# Reshaping an antibody interface on a cro/C1-type helix-turn-helix domain

A lone tryptophan marks this site on the target, an HTH cro/C1-type domain-containing protein. It sits on a helix that leads through a short loop into the next helix, and the binder, an antibody Fv, lies across all three elements. Every structure and outcome here is a computer prediction, and none has been measured at the bench.

Target: MSISYNRLWKLLIDKNMSVAEMRRAADIAPNTVTRMRKDQEVTMMVLEKICEVLDADFGDIVEYKK

Starting Fv: VH: QVQLVQSGAEVKKPGSSVKVSCKASGYTFTDYNLHWVRQAPGQGLEWMGIILGGGVFTYYNQRFKGRVTITADESTSTAYMELSSLRSEDTAVYYCARDMTIRVLDDYWGQGTLVTVSS VL: DIVMTQTPLSLSVTPGQPASISCRSSQSVLSYLGNNYLHWYLQKPGQSPQLLIYKASNRYSGVPDRFSGSGSGTDFTLKISRVEAEDVGVYYCMQNKGQPSTFGQGTKLEIK

Predicted starting complex, target first:
């Protein structure tokens, strides 16, 4: 897999937030979260919404793994 | 109405493993994080780790050196904590707890599970 | 790890009198957004811990108003304005600003 969201999951723990809280605050679909849990692609808009909620940048929530 | 019901007390020998269950009811299991905390006899509370709602990610207190594994079964709304390579120092009451206070103002604990490790 | 230090470790109080418990953290638990990630729990004899105060000063639902919390950064205080028999147990402060989350040693409150 070339994409990892492990930084996102760790950031939620650091902010004492659940995945459900983040999903609802960012207004993203449950299926989108399911894809992210499987390290699958999502749109840039989804990443923007998450960054807004978490006061974060893209590199704080997603990384490229060779 | 929210309840966390844990499995019963266990007596274990050093070097073995224990798996404690925590069955949740009265809420949407995947919406909340679960924590595990233990308390040795006459001692304070020690945080062991967390599983995010939905079971995709866990984070552990490094003090346990990879001996702890937290899992969840969404179909039964049950979380599990397994502690391996047991030592006498692991004798404690083990608690599961929902959302230790931050974003959701509800804080619920299981009744505790005594694990006794003796030779 | 952020070390949480409680004083006193034991407290014996006449019913109706006030009680005060101090908690000091080895590092600030104040976030940039102004939240103190410091919480107070009571563990009554034979029971699981229960939340009293979250984010330093907010009473949890159903907690009597004789309990109050104050402080910021590294120094925190739990006060009971008039101790009652049901207040007996061990009080813990806990931080979840840094990981791992950590608890103070506990303060045992007894009625004399």

Numbering runs sequentially along each chain, without an antibody scheme. Antibody residues are labelled heavy or light; all others, including that tryptophan, W9, are the target's. Each mutant is built on the baseline, the best design so far.

## Heavy G53E and R103K

With heavy G53E and R103K, the design ranks worse. In the baseline, the backbone of heavy G53 in CDR-H2 hydrogen-bonds to R37, while heavy R103 in CDR-H3 rests against E21. The mutant cannot be placed reliably on the target, so its contacts offer no explanation.

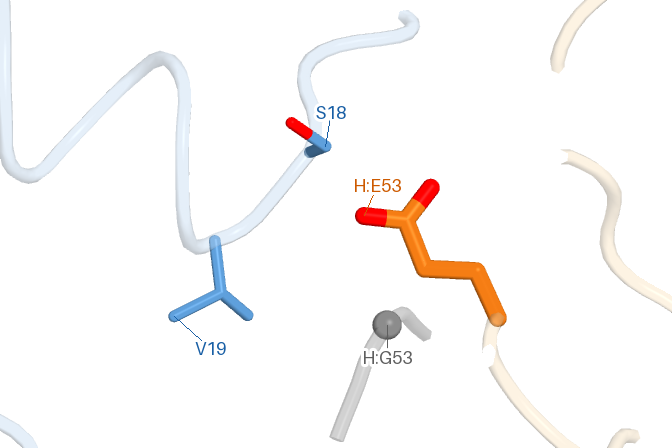
Heavy G53E near target S18 and V19, with the old side chain gray, the new one orange and target residues blue. Only one of the repeated predictions is pictured each time, with dashes for its possible hydrogen bonds; the description keeps to bonds found in a majority of the models.

## Heavy G53W and Y59W

Heavy G53W plus Y59W also reduces predicted binding. Heavy Y59 normally lies against K10, but the mutant's binding mode is uncertain. Both replacements of heavy G53 add bulk, hinting at limited room, although neither is tested alone.

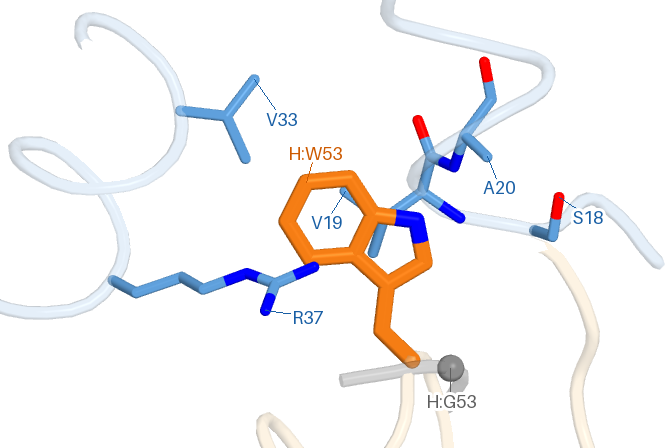
Heavy G53W, overlaid on the earlier design's pose, near target V19, A20 and R37.

## Heavy T30D and I102Q

Combining heavy T30D and I102Q makes the modelled interaction far stronger. In CDR-H3, heavy I102 simply leans on N16. Glutamine hydrogen-bonds to the K15 backbone, pairs its own backbone with that of N16 and contacts M17. A polar residue plausibly suits this loop's exposed peptide groups. In CDR-H1, heavy D30 grazes R37, where threonine makes no lasting contact.

Heavy T101 also picks up M17 and a hydrogen bond to E21, and light Y32 meets K15, while heavy I50 releases I13 and heavy G53 loses its bond to R37. The contacts point toward the glutamine, but this mutant cannot apportion credit. Both changes enter the baseline.

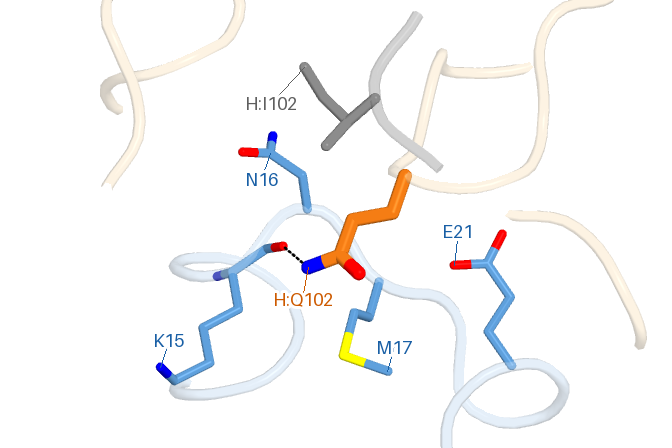
Heavy I102Q with target K15, N16, M17 and E21.

## Heavy N33I and F57M

The heavy N33I and F57M mutant ranks far worse. Heavy N33 hydrogen-bonds to the M17 backbone and touches S18, and heavy F57 covers N6, W9, K10 and I13. No dependable pose emerges; losing either the amide or the broad ring could be responsible.

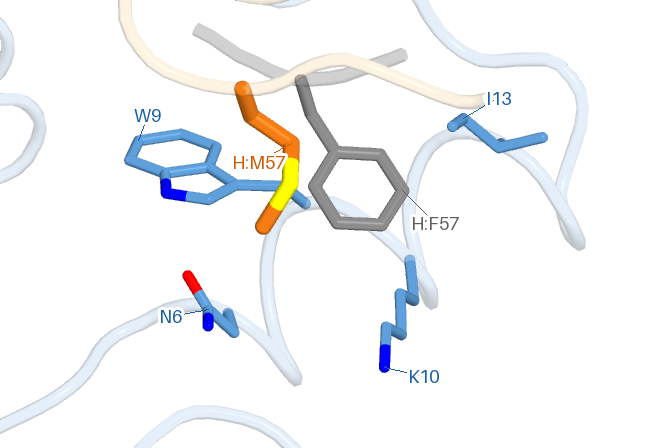
Heavy F57M with target N6, W9, K10 and I13.

## Heavy Q102R and light Q99Y

Predicted binding drops sharply with heavy Q102R and light Q99Y. The first replaces the glutamine bonded to K15 and N16, and the second puts a ring where CDR-L3 meets I13. Either larger residue might crowd the interface, but the geometry is too uncertain to tell.

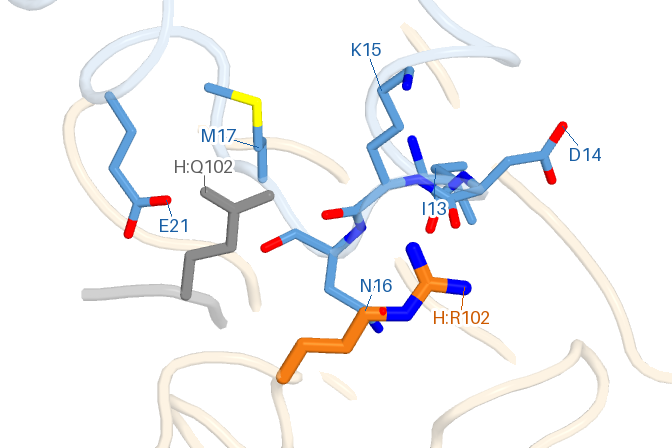
Heavy Q102R, superposed on the earlier design's pose, near target K15, N16 and M17.

## Heavy D30L and G54Q

Heavy D30L with G54Q greatly weakens the modelled interaction. Both original residues only brush R37, and the mutant has no trustworthy placement, so contacts do not explain the loss. CDR-H2 may need glycine to hold its shape.

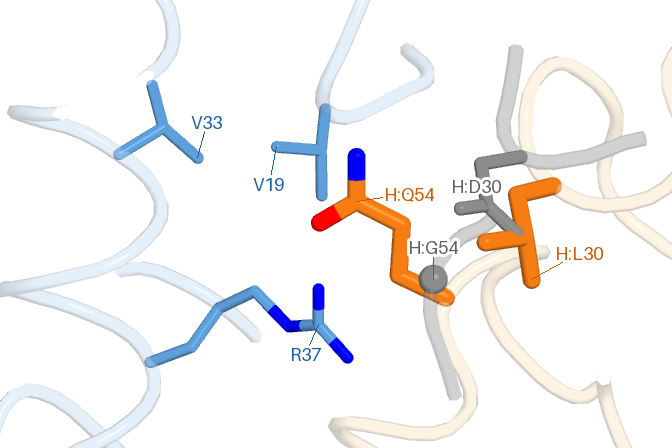
Heavy G54Q and D30L near target V19, V33 and R37.

## Heavy D31N and light Q99R

Together, heavy D31N and light Q99R rank far worse. Heavy N31 keeps the backbone bond to S18 and the contact with A20 but, being neutral, loses the salt bridge to R24. Light R99 stays against I13 and adds a bond to its backbone, and heavy I50 regains I13. The missing salt bridge is a likely cost, though arginine near a lysine-bearing helix could also hurt.

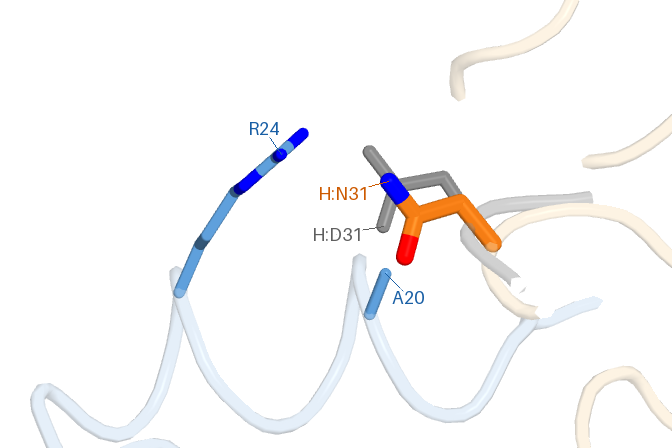
Heavy D31N with target A20 and R24.

## Light Y32F and Y37W

Light Y32F and Y37W, both in CDR-L1, improve predicted binding. Phenylalanine gives up the tyrosine's hydrogen bond and packing with K15, while light W37 lies against N16 as its predecessor does. Heavy I50 recovers I13 and heavy G53 its bond to R37, but heavy Q102 leaves M17. The larger ring may cover N16 better, though the contacts do not settle this. Both changes carry forward.

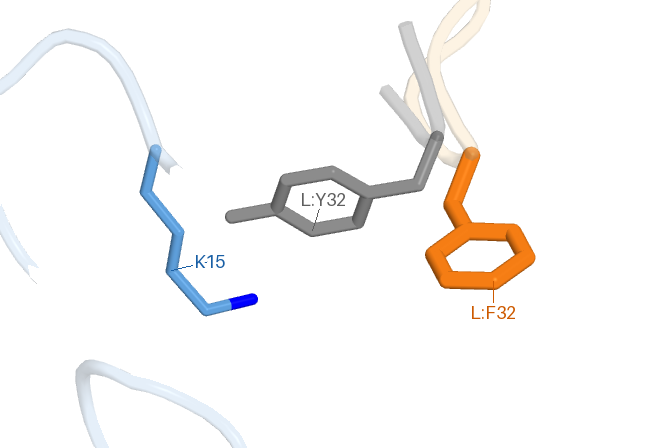
Light Y32F with target K15.

## Heavy V56I and light N96T

The mutant carrying heavy V56I and light N96T ranks far worse. Isoleucine touches W9 and R37 just as valine does. Light T96 retains the backbone bond to N16 but lacks the asparagine's side-chain bond, making it the more obvious suspect.

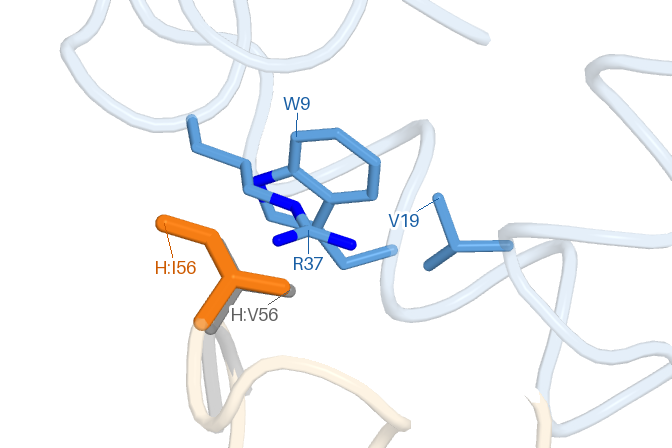
Heavy V56I with target W9, V19 and R37.

## Heavy L52V and F57Y

With heavy L52V and F57Y, the modelled interaction gets much weaker. Leucine spans W9, I13 and V19, whereas the shorter valine reaches only I13. Tyrosine keeps the phenylalanine's partners. Heavy N33 also slips off S18 and heavy Y59 off K10, and gains at heavy D30 and Q102 do not compensate. An underfilled hydrophobic patch is the simplest reading, although the added hydroxyl may contribute.

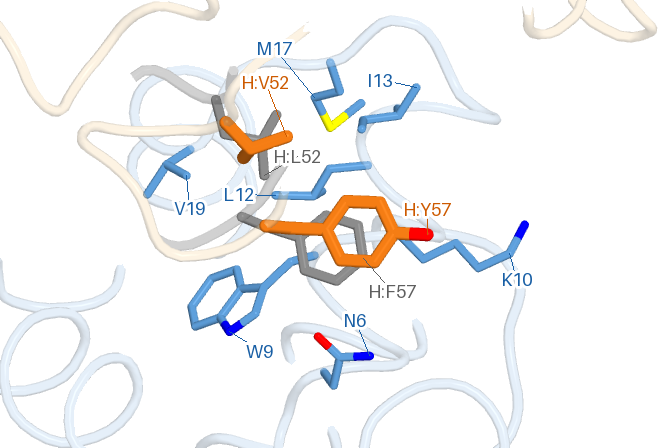
Heavy F57Y and L52V with target residues including W9, K10, I13 and V19.

## Heavy Q102I and V104A

Heavy Q102I and V104A reduce predicted binding steeply. The restored isoleucine touches M17 and bonds through its backbone to E21, but the bonds to K15 and N16 disappear. Alanine loses the valine's faint contact with E21, and heavy R103 loses a backbone bond to that glutamate. Since heavy D30 is still present, this supports a role for the glutamine, without isolating it.

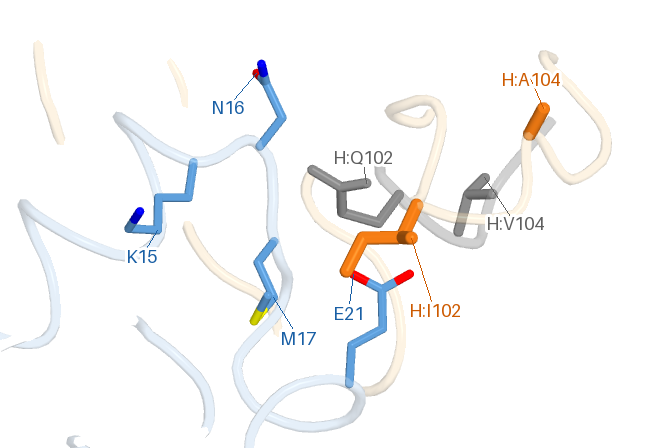
Heavy Q102I and V104A with target K15, N16, M17 and E21.

## Light N96T

On its own, light N96T ranks far worse. The baseline asparagine holds N16 through both backbone and side chain, and this mutant finds no convincing pose. Threonine's short, branched side chain probably cannot reach as the amide does. This change could account for the earlier loss alongside heavy V56I, whose own effect remains unknown.

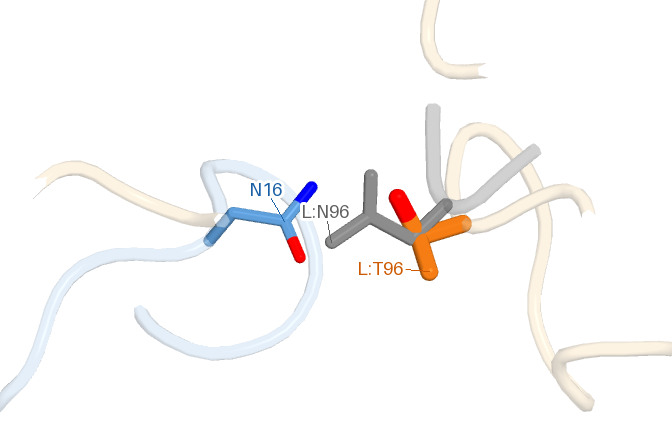
Light N96T with target N16.

## Heavy V104N

Heavy V104N ranks better and joins the baseline. Like valine, asparagine only skims E21, so direct contact does not explain the gain. Elsewhere, light W37 gains a hydrogen bond to N16 and heavy G53 loses its bond to R37. The effect may be indirect, through the way CDR-H3 settles.

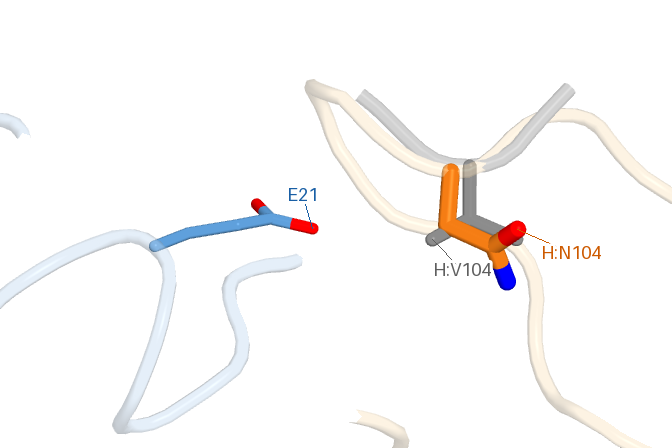
Heavy V104N with target E21.

## Heavy L52K and T101Y

Predicted binding is greatly reduced by heavy L52K and T101Y. Lysine brings a charge to the position facing W9, I13 and V19. Tyrosine replaces a compact threonine that fits against N16 and M17 and bonds to E21. Either could be disruptive, but there is no reliable complex to inspect.

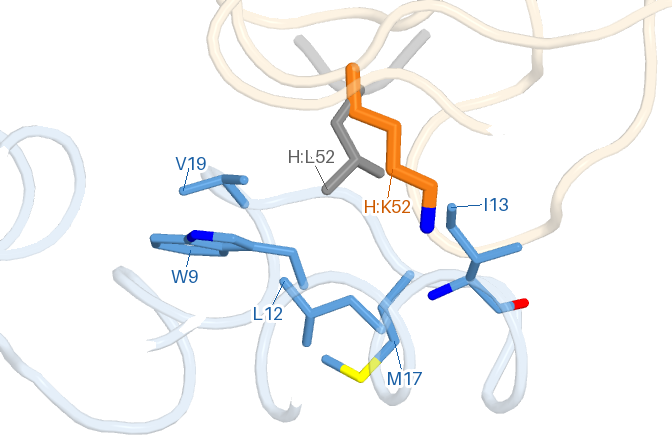
Heavy L52K, overlaid on the earlier design's pose, near target W9, I13 and V19.

## Heavy T101Q and N104L

Heavy T101Q with N104L leaves the modelled interaction far weaker. Glutamine trades the threonine's N16 and M17 contacts and its E21 bond for a bond to S18 and packing against S18 and E21. Leucine makes no lasting contact. Heavy Q102 and light W37 lose their bonds to N16, although light N96 engages it more fully and heavy G53 regains R37. The longer side chain may pull CDR-H3 out of register, but the two changes are not separated.

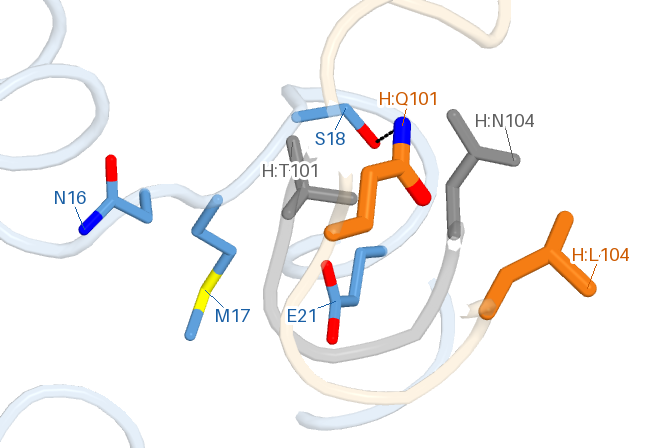
Heavy T101Q and N104L with target N16, M17, S18 and E21.

## What this target wants

The best design carries heavy T30D, I102Q and V104N with light Y32F and Y37W. It ranks far better than the start, and its interface is predicted with confidence.

Final Fv: VH: QVQLVQSGAEVKKPGSSVKVSCKASGYTFDDYNLHWVRQAPGQGLEWMGIILGGGVFTYYNQRFKGRVTITADESTSTAYMELSSLRSEDTAVYYCARDMTQRNLDDYWGQGTLVTVSS VL: DIVMTQTPLSLSVTPGQPASISCRSSQSVLSFLGNNWLHWYLQKPGQSPQLLIYKASNRYSGVPDRFSGSGSGTDFTLKISRVEAEDVGVYYCMQNKGQPSTFGQGTKLEIK

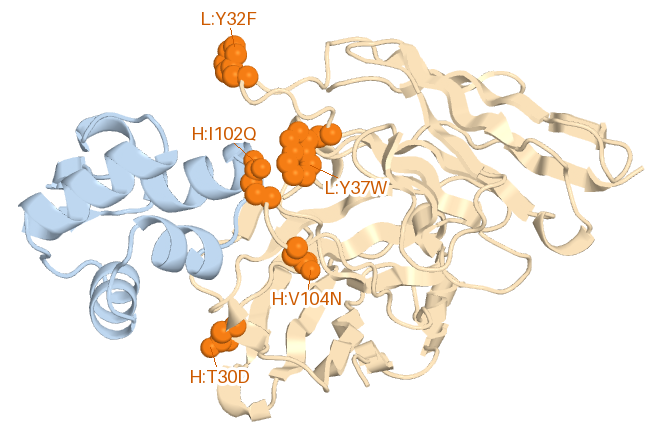
The final complex, with the target pale blue, the binder pale orange and side chains that differ from the start as orange spheres.

The predictions favor close-fitting polar partners for the target stretch from K15 to S18: amides at heavy N33, heavy Q102 and light N96, a compact heavy T101, and light W37 both covering and bonding to N16. Single changes support asparagine over threonine at light 96, although only its backbone bond appears in the final model, and asparagine over valine at heavy 104.

The remaining preferences are inferred from paired changes. The patch formed by W9, I13 and V19 appears to suit hydrophobic cover from heavy L52 and the aromatic heavy F57, while R24 suits the acidic heavy D31. The predictions argue against shortening or charging that leucine, neutralizing that aspartate, enlarging heavy T101, replacing heavy Q102, or putting large side chains on heavy G53 and G54.